The target was a DUF1579 domain-containing protein from Opitutaceae.

Target sequence: MTTATSHENSDRAPCADMPSESPGQEHEWLQQFVGEWDLELEIDCGPGRSPMKSRGHERARIFGGFWLESEGRNEDFPYVCRLMLGYDRRQRCYVGTWMDSMSSHLWHYRGTVDATGRILTLETEGPFPPGPDGGLSKFREVTEFKSKDHRVFTSSRWNERGEWQQMVRIDFRRRASA

Starting minibinder sequence: DEDEEKENKMIDKLQSIIKFLIRLKRELKKEGDEEGAEEVEKELMENLKLFLWFSFRDSGFFPLPEQN

Binding was never measured, and every structure and outcome described here came from a structure prediction model.

## Variant 1: Phe56→Val

Phe56→Val, in helix 2 of the binder, was evaluated for its effect on binding, and the prediction was neutral. Neither this variant nor the starting design could be placed reliably on the target, so there were no contacts to compare. The starting design remained the current lead.

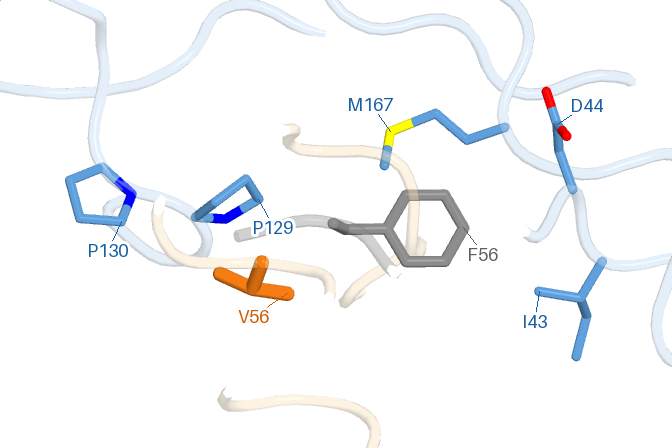
Phe56→Val, with the old side chain in gray, the new one in orange, and target Ile43, Asp44, Pro129, Pro130 and Met167 in blue. Dashes in these pictures mark polar contacts in a single prediction; some don't hold up in repeat predictions, and the text doesn't count them.

## Variant 2: Gly60→Ala + Phe61→Asn

The binder with the loop swaps Gly60→Ala + Phe61→Asn was predicted to bind far more avidly than the current lead. A defined binding mode emerged, in which Asn61 hydrogen-bonded to the backbone of target Gly131 and Ala60 grazed target Glu160. A small amide suits exposed backbone, and alanine may have restrained the loop, but their effects were not separated. Both swaps were carried forward.

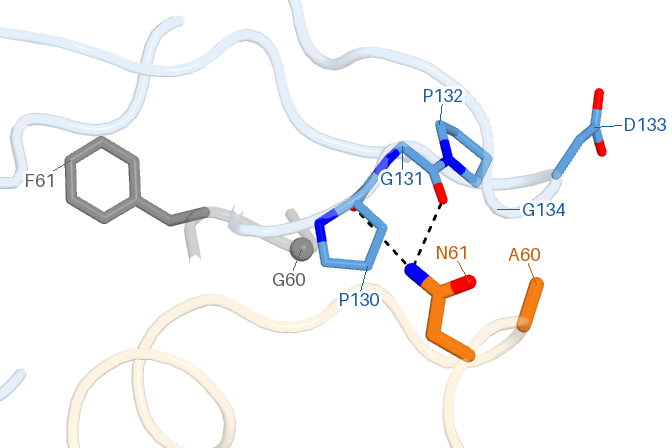
Gly60→Ala + Phe61→Asn beside target Pro130 through Gly134, with the old binder laid onto the new pose.

## Variant 3: Leu52→Arg

In the model, the Leu52→Arg variant performed far worse than the current lead. Leu52, in helix 2, had rested against target Phe128, whereas the arginine variant had no dependable placement. A charged group was probably hard to accommodate on this nonpolar surface. Leucine stayed.

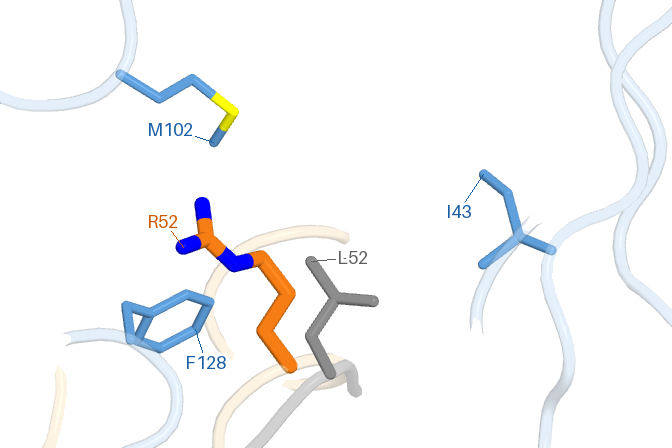
Leu52→Arg with target Ile43, Met102 and Phe128.

## Variant 4: Lys25→Arg

Lys25→Arg, in helix 1, produced tighter predicted binding than the current lead. Both side chains hydrogen-bonded to the backbone of target Glu75 and Asp76, while elsewhere binder Leu52 gained packing against target Ile43. Arginine spreads its hydrogen-bond donors over a broad, flat group, which may have fitted the loop's carbonyls better. The swap was kept.

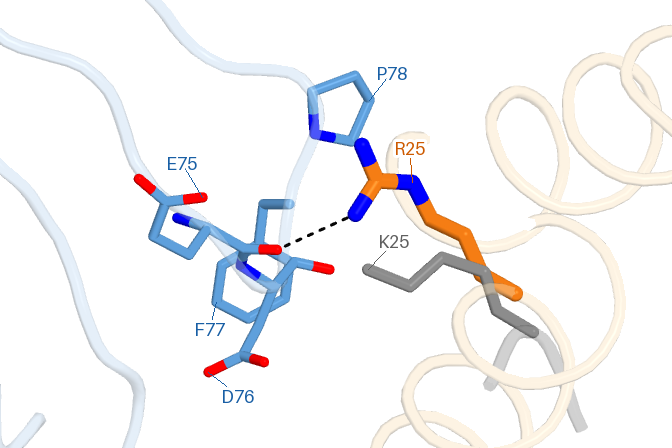
Lys25→Arg with target Glu75, Asp76, Phe77 and Pro78.

## Variant 5: Asn8→Tyr

Asn8→Tyr was assessed next, and its predicted effect was neutral. Near the start of helix 1, Asn8 had made a backbone hydrogen bond to target Arg49. Tyrosine leaned against that arginine instead, and binder Leu48 picked up target Met52. The exchange appeared roughly even, and the lead was unchanged.

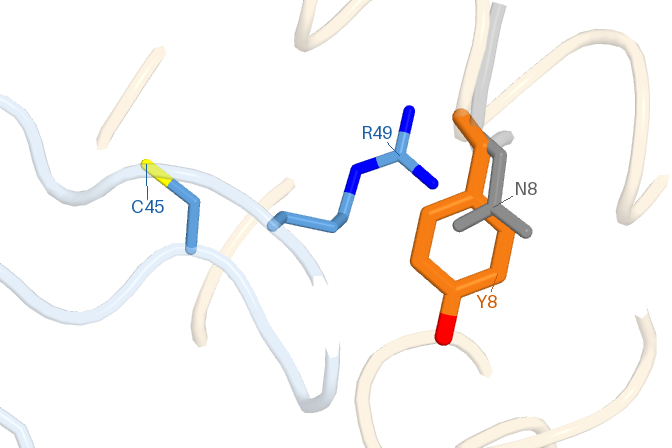
Asn8→Tyr with target Cys45 and Arg49.

## Variant 6: Glu41→Tyr

With Glu41→Tyr, the binder was expected to bind far less avidly than the current lead. Glu41, in helix 2, had lain against target Pro78, and after the swap the model could no longer settle on a complex. The rigid ring may have been too bulky beside this target loop. Glutamate was retained.

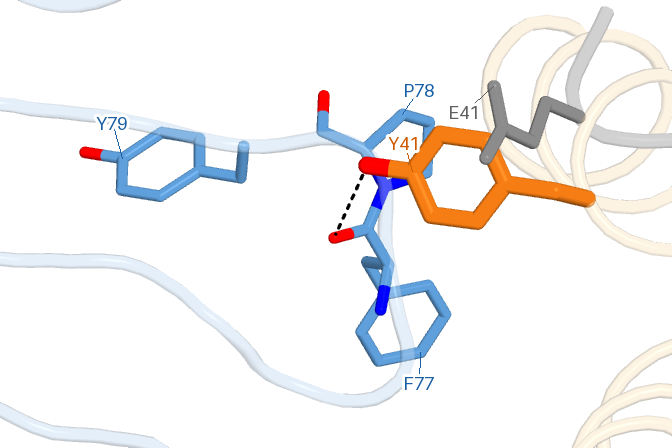
Glu41→Tyr with target Phe77, Pro78 and Tyr79.

## Variant 7: Ile18→Tyr + Ser55→Thr

The Ile18→Tyr + Ser55→Thr variant was predicted to perform worse than the current lead. In helix 1, Tyr18 preserved isoleucine's packing against target Met52 and Phe77 and added a hydrogen bond to the backbone of target Lys53. In helix 2, Thr55 brushed target Gln165, as serine had, and also Asp44.

However, binder Leu52 and Phe56 both lost target Ile43, with Phe56 gaining target Gln165. The lost hydrophobic packing may have outweighed the new hydrogen bond, though neither swap could be blamed alone. Both were dropped.

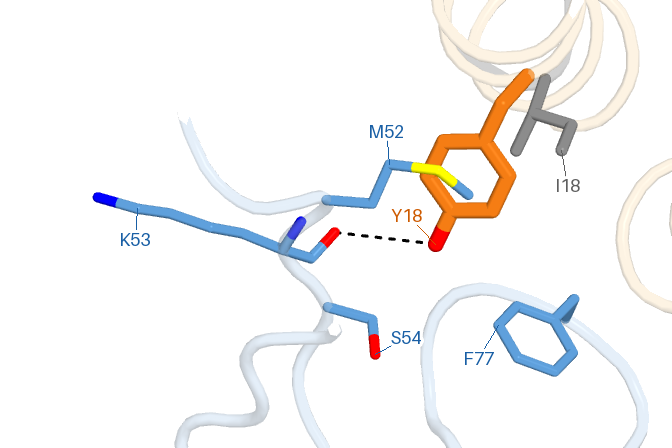
Ile18→Tyr with target Met52, Lys53, Ser54 and Phe77.

## Variant 8: Phe56→Ala + Phe62→Glu

When Phe56→Ala + Phe62→Glu was evaluated, the computed effect was neutral. Phe56 had packed against target Ile43, Asp44 and Met167 and made a backbone hydrogen bond to target Arg157, whereas alanine reached only target Pro129. In the binder's loop, Phe62 had lacked a stable partner, but Glu62 met target Pro47 and made a backbone hydrogen bond to target Arg161.

Binder Phe51 and Leu52 lost target Ile43, and binder Gln15 lost its bond to the backbone of target Ser50. Gains and losses may have cancelled, and the pair was not adopted.

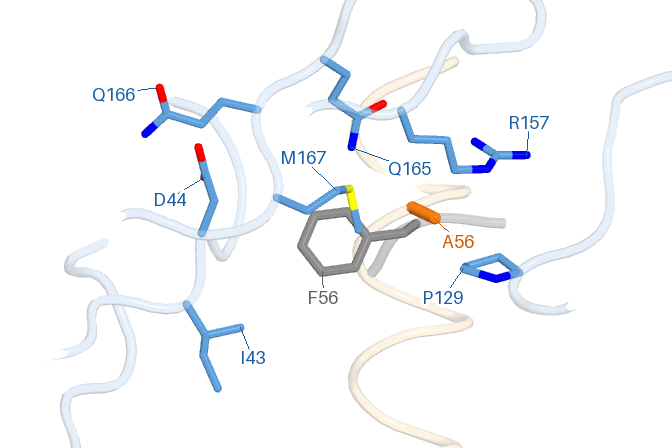
Phe56→Ala with target residues including Ile43, Asp44, Pro129, Arg157 and Met167.

## Variant 9: Leu44→Val

The Leu44→Val binder was predicted to bind much less avidly than the current lead. From helix 2, leucine had pressed against target Phe77, while valine only skimmed target Phe77 and Pro78. Valine is shorter and less favorable in a helix, and either property could explain the loss. Leu44 stayed.

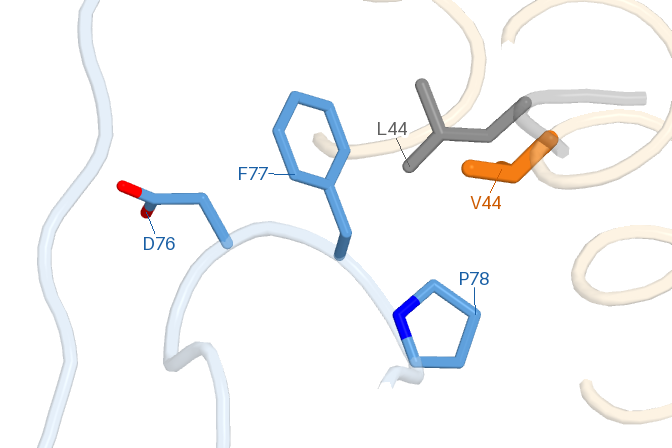
Leu44→Val with target Asp76, Phe77 and Pro78.

## Variant 10: Ile22→Thr

The Ile22→Thr variant fared far worse than the current lead in the prediction. Ile22, in helix 1, had sat against target Asp76 and Phe77. The smaller, more polar threonine scarcely reached them, and binder Phe51 lost target Ile43. Together with the preceding variant, this suggested that target Phe77 needed hydrophobic cover from both helices. The swap was discarded.

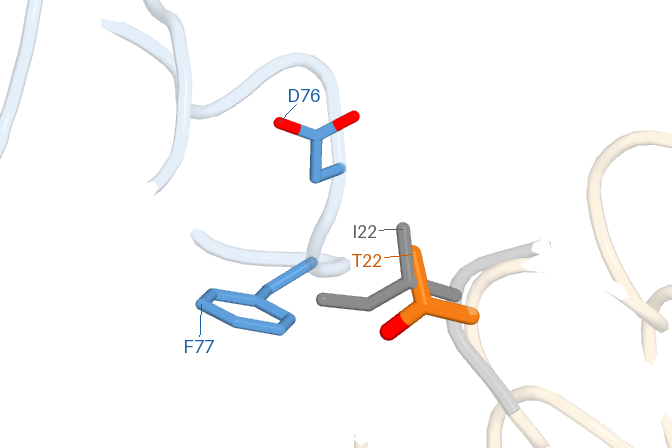
Ile22→Thr with target Asp76 and Phe77.

## Variant 11: Ile11→Trp

Ile11→Trp, in helix 1, gave looser modelled binding than the current lead. Isoleucine had only grazed target Arg49, whereas tryptophan spread over target Cys45, Arg49 and Ser50. Binder Leu48 also gained target Met52, and binder Phe56 gained target Phe128 and Pro129.

Polar links disappeared, however. Target Arg49 lost its hydrogen bond with binder Asn8 and its salt bridge with binder Asp12, and target Ser50 lost its bond with binder Gln15. The large ring probably disturbed a network worth more than the added packing, and Ile11 was retained.

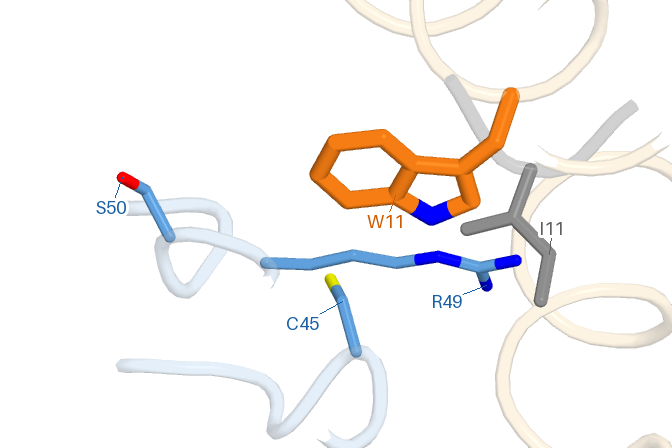
Ile11→Trp with target Cys45, Arg49 and Ser50.

## Variant 12: Phe62→Glu

Phe62→Glu was evaluated alone, and the prediction was favorable. Neither side chain held a lasting contact with the target, but binder Asp58 gained packing against target Pro132. The benefit was presumably indirect, perhaps because glutamate suited an exposed loop better than phenylalanine. It also implied that Phe56→Ala had offset this gain in variant 8. Glu62 joined the lead.

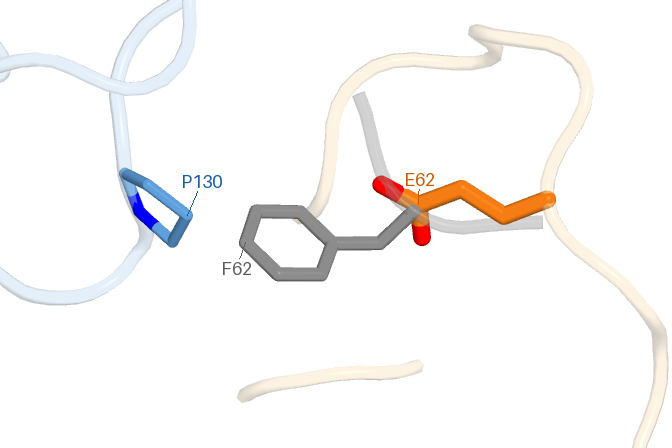
Phe62→Glu with target Pro130.

## Variant 13: Ile18→Val + Asp58→Leu

The binder carrying Ile18→Val + Asp58→Leu was expected to bind less avidly than the current lead. Ile18 had engaged target Met52 and Phe77, but valine made only glancing contact with that methionine. In the loop, Asp58 had formed a salt bridge with target Arg157, packed against target Pro132 and Glu160, and hydrogen-bonded to the latter's backbone despite their like charges. Leucine kept none of this.

Binder Gln15 lost target Met52, binder Phe51 lost target Ile43, and binder Phe56 traded its bond to target Arg157 for packing against target Pro129. Either swap could have been responsible, and neither was kept.

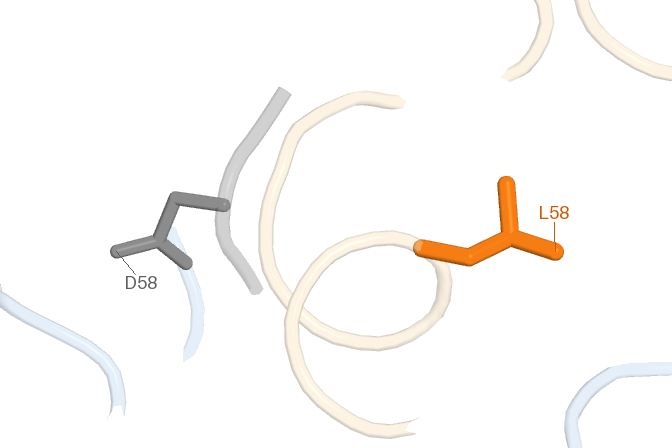
Asp58→Leu, with the old binder laid onto the new pose and no target residue near enough to draw.

## Variant 14: Asn8→Tyr + Pro63→Ala

The Asn8→Tyr + Pro63→Ala variant performed on par with the current lead in the model. Asn8 had hydrogen-bonded to target Arg49, and Tyr8 held the same partner through packing and a backbone hydrogen bond. Loop position 63 had no consistent partner before or after. Position 8 again seemed tolerant, and the lead stood.

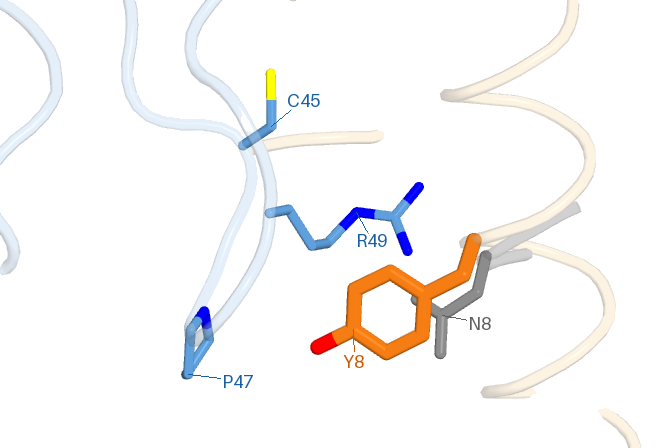
Asn8→Tyr with target Cys45, Pro47 and Arg49.

## Variant 15: Pro63→Ala

Pro63→Ala alone produced predicted binding equivalent to that of the current lead. Neither residue engaged the target steadily, and a new contact between binder Pro65 and target Phe128 brought no evident benefit. Proline's rigidity appeared unimportant here, and the swap was not taken up.

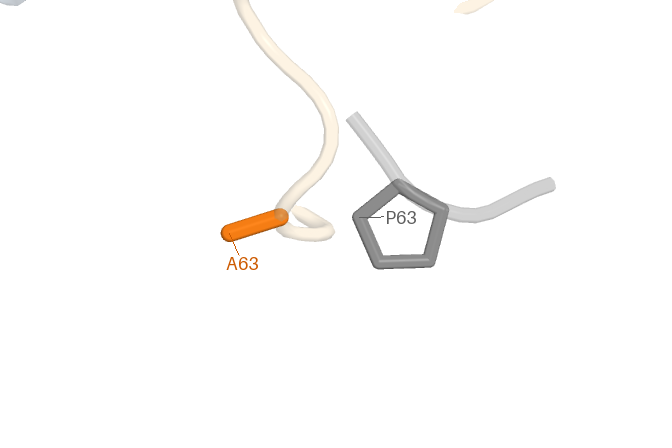
Pro63→Ala, with the old binder laid onto the new pose and no target residue within drawing range.

## Variant 16: Phe56→Val

Phe56→Val was evaluated again, now in the current lead, and the prediction was unfavorable. Valine packed against target Pro129, Arg157 and Met167, but lacked phenylalanine's contacts with target Ile43 and Asp44 and its backbone hydrogen bond to target Arg157. Binder Phe51 lost target Ile43, and binder Gln15 lost target Ser50.

New contacts from binder Ser59 to target Gln165 and from binder Glu62 to target Pro47 and Arg161 did not compensate, nor did the separation of binder Arg26 from the like-charged target Arg55. The swap had probably looked neutral in variant 1 because there was no defined interface to damage. Phe56 stayed.

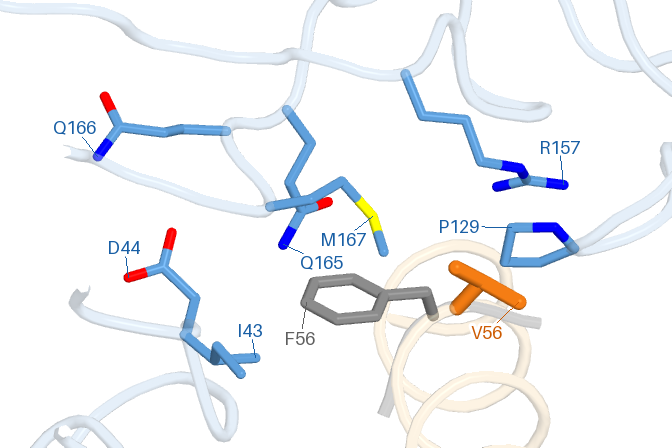
Phe56→Val with target residues including Ile43, Asp44, Pro129, Arg157 and Met167.

## Variant 17: Lys19→Tyr + Phe51→Leu

The binder with Lys19→Tyr + Phe51→Leu was predicted to bind more avidly than the current lead. Lys19, in helix 1, had lacked a regular partner, whereas tyrosine lay against target Met52 and hydrogen-bonded to the backbone of target Lys53. In helix 2, Leu51 kept phenylalanine's contacts with target Cys45 and Met52 but not Ile43.

Binder Gln15 gained target Cys45, while binder Phe56 lost target Ile43 and binder Asp58 lost target Pro132. Tyrosine's ring and hydroxyl plausibly suited a strand offering both a methionine and free backbone, although neither swap was tested alone. Both were carried forward.

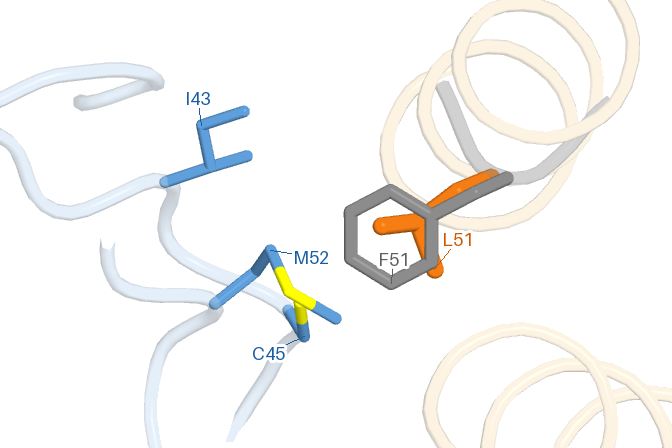
Phe51→Leu with target Ile43, Cys45 and Met52.

## Variant 18: Ile18→Leu + Leu52→Phe

The Ile18→Leu + Leu52→Phe variant was computed to perform about as well as the current lead. Leu18 retained target Met52 but lost target Phe77, and Phe52 retained target Ile43 while exchanging target Phe128 for Met167 and Val168. Binder Ser55 gained target Cys45, binder Asn8 stopped packing against target Arg49, and binder Gln15 and Leu51 lost target Met52. These nonpolar swaps seemed to redistribute packing without improving it, and the lead was unchanged.

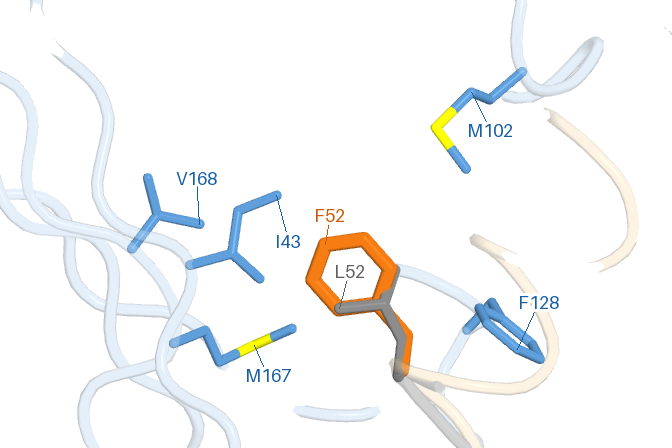
Leu52→Phe with target Ile43, Met102, Phe128, Met167 and Val168.

## The resulting design

The best design combined Lys19→Tyr + Lys25→Arg + Phe51→Leu + Gly60→Ala + Phe61→Asn + Phe62→Glu. It was predicted to bind far better than the starting design, with a confidently modelled interface.

Final sequence: DEDEEKENKMIDKLQSIIYFLIRLRRELKKEGDEEGAEEVEKELMENLKLLLWFSFRDSANEPLPEQN

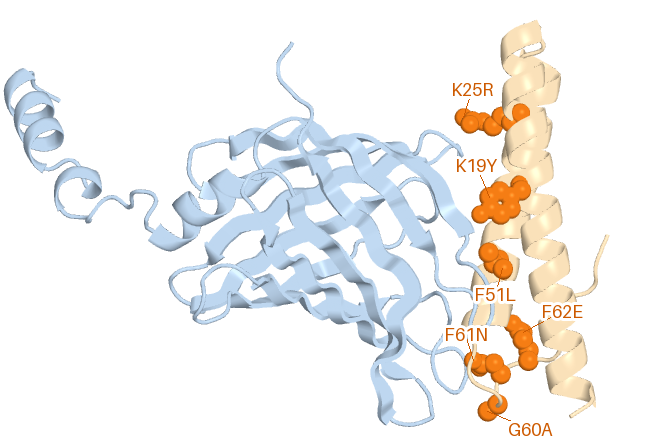
The final complex, with the target in pale blue, the binder in pale orange, and side chains that differ from the start as orange spheres.

## What this target wants from a binder

The predictions favored sizeable nonpolar side chains around target Phe77, above all binder Ile22 and Leu44, accompanied by Ile18, Met45 and Leu48. Binder Tyr19 and Leu51, favored as a pair, covered target Met52. Binder position 52 called for a hydrophobic residue near target Ile43 and Phe128, and position 56 for a large ring near target Asp44 and Met167.

Around this core, the favored designs placed polar groups. Binder Asp12, Arg26 and Asp58 formed salt bridges with target Arg49, Asp76 and Arg157, respectively, while binder Gln15, Arg25 and Asn61 hydrogen-bonded to target backbone. The binder's loop fared better with Ala60 and Asn61 together, and with glutamate at 62.

The predictions argued against smaller side chains at binder positions 22, 44 and 56, arginine at 52, and bulky aromatics at 11 and 41. Extra packing was no assurance of better predicted binding, particularly when it displaced existing hydrogen bonds and salt bridges.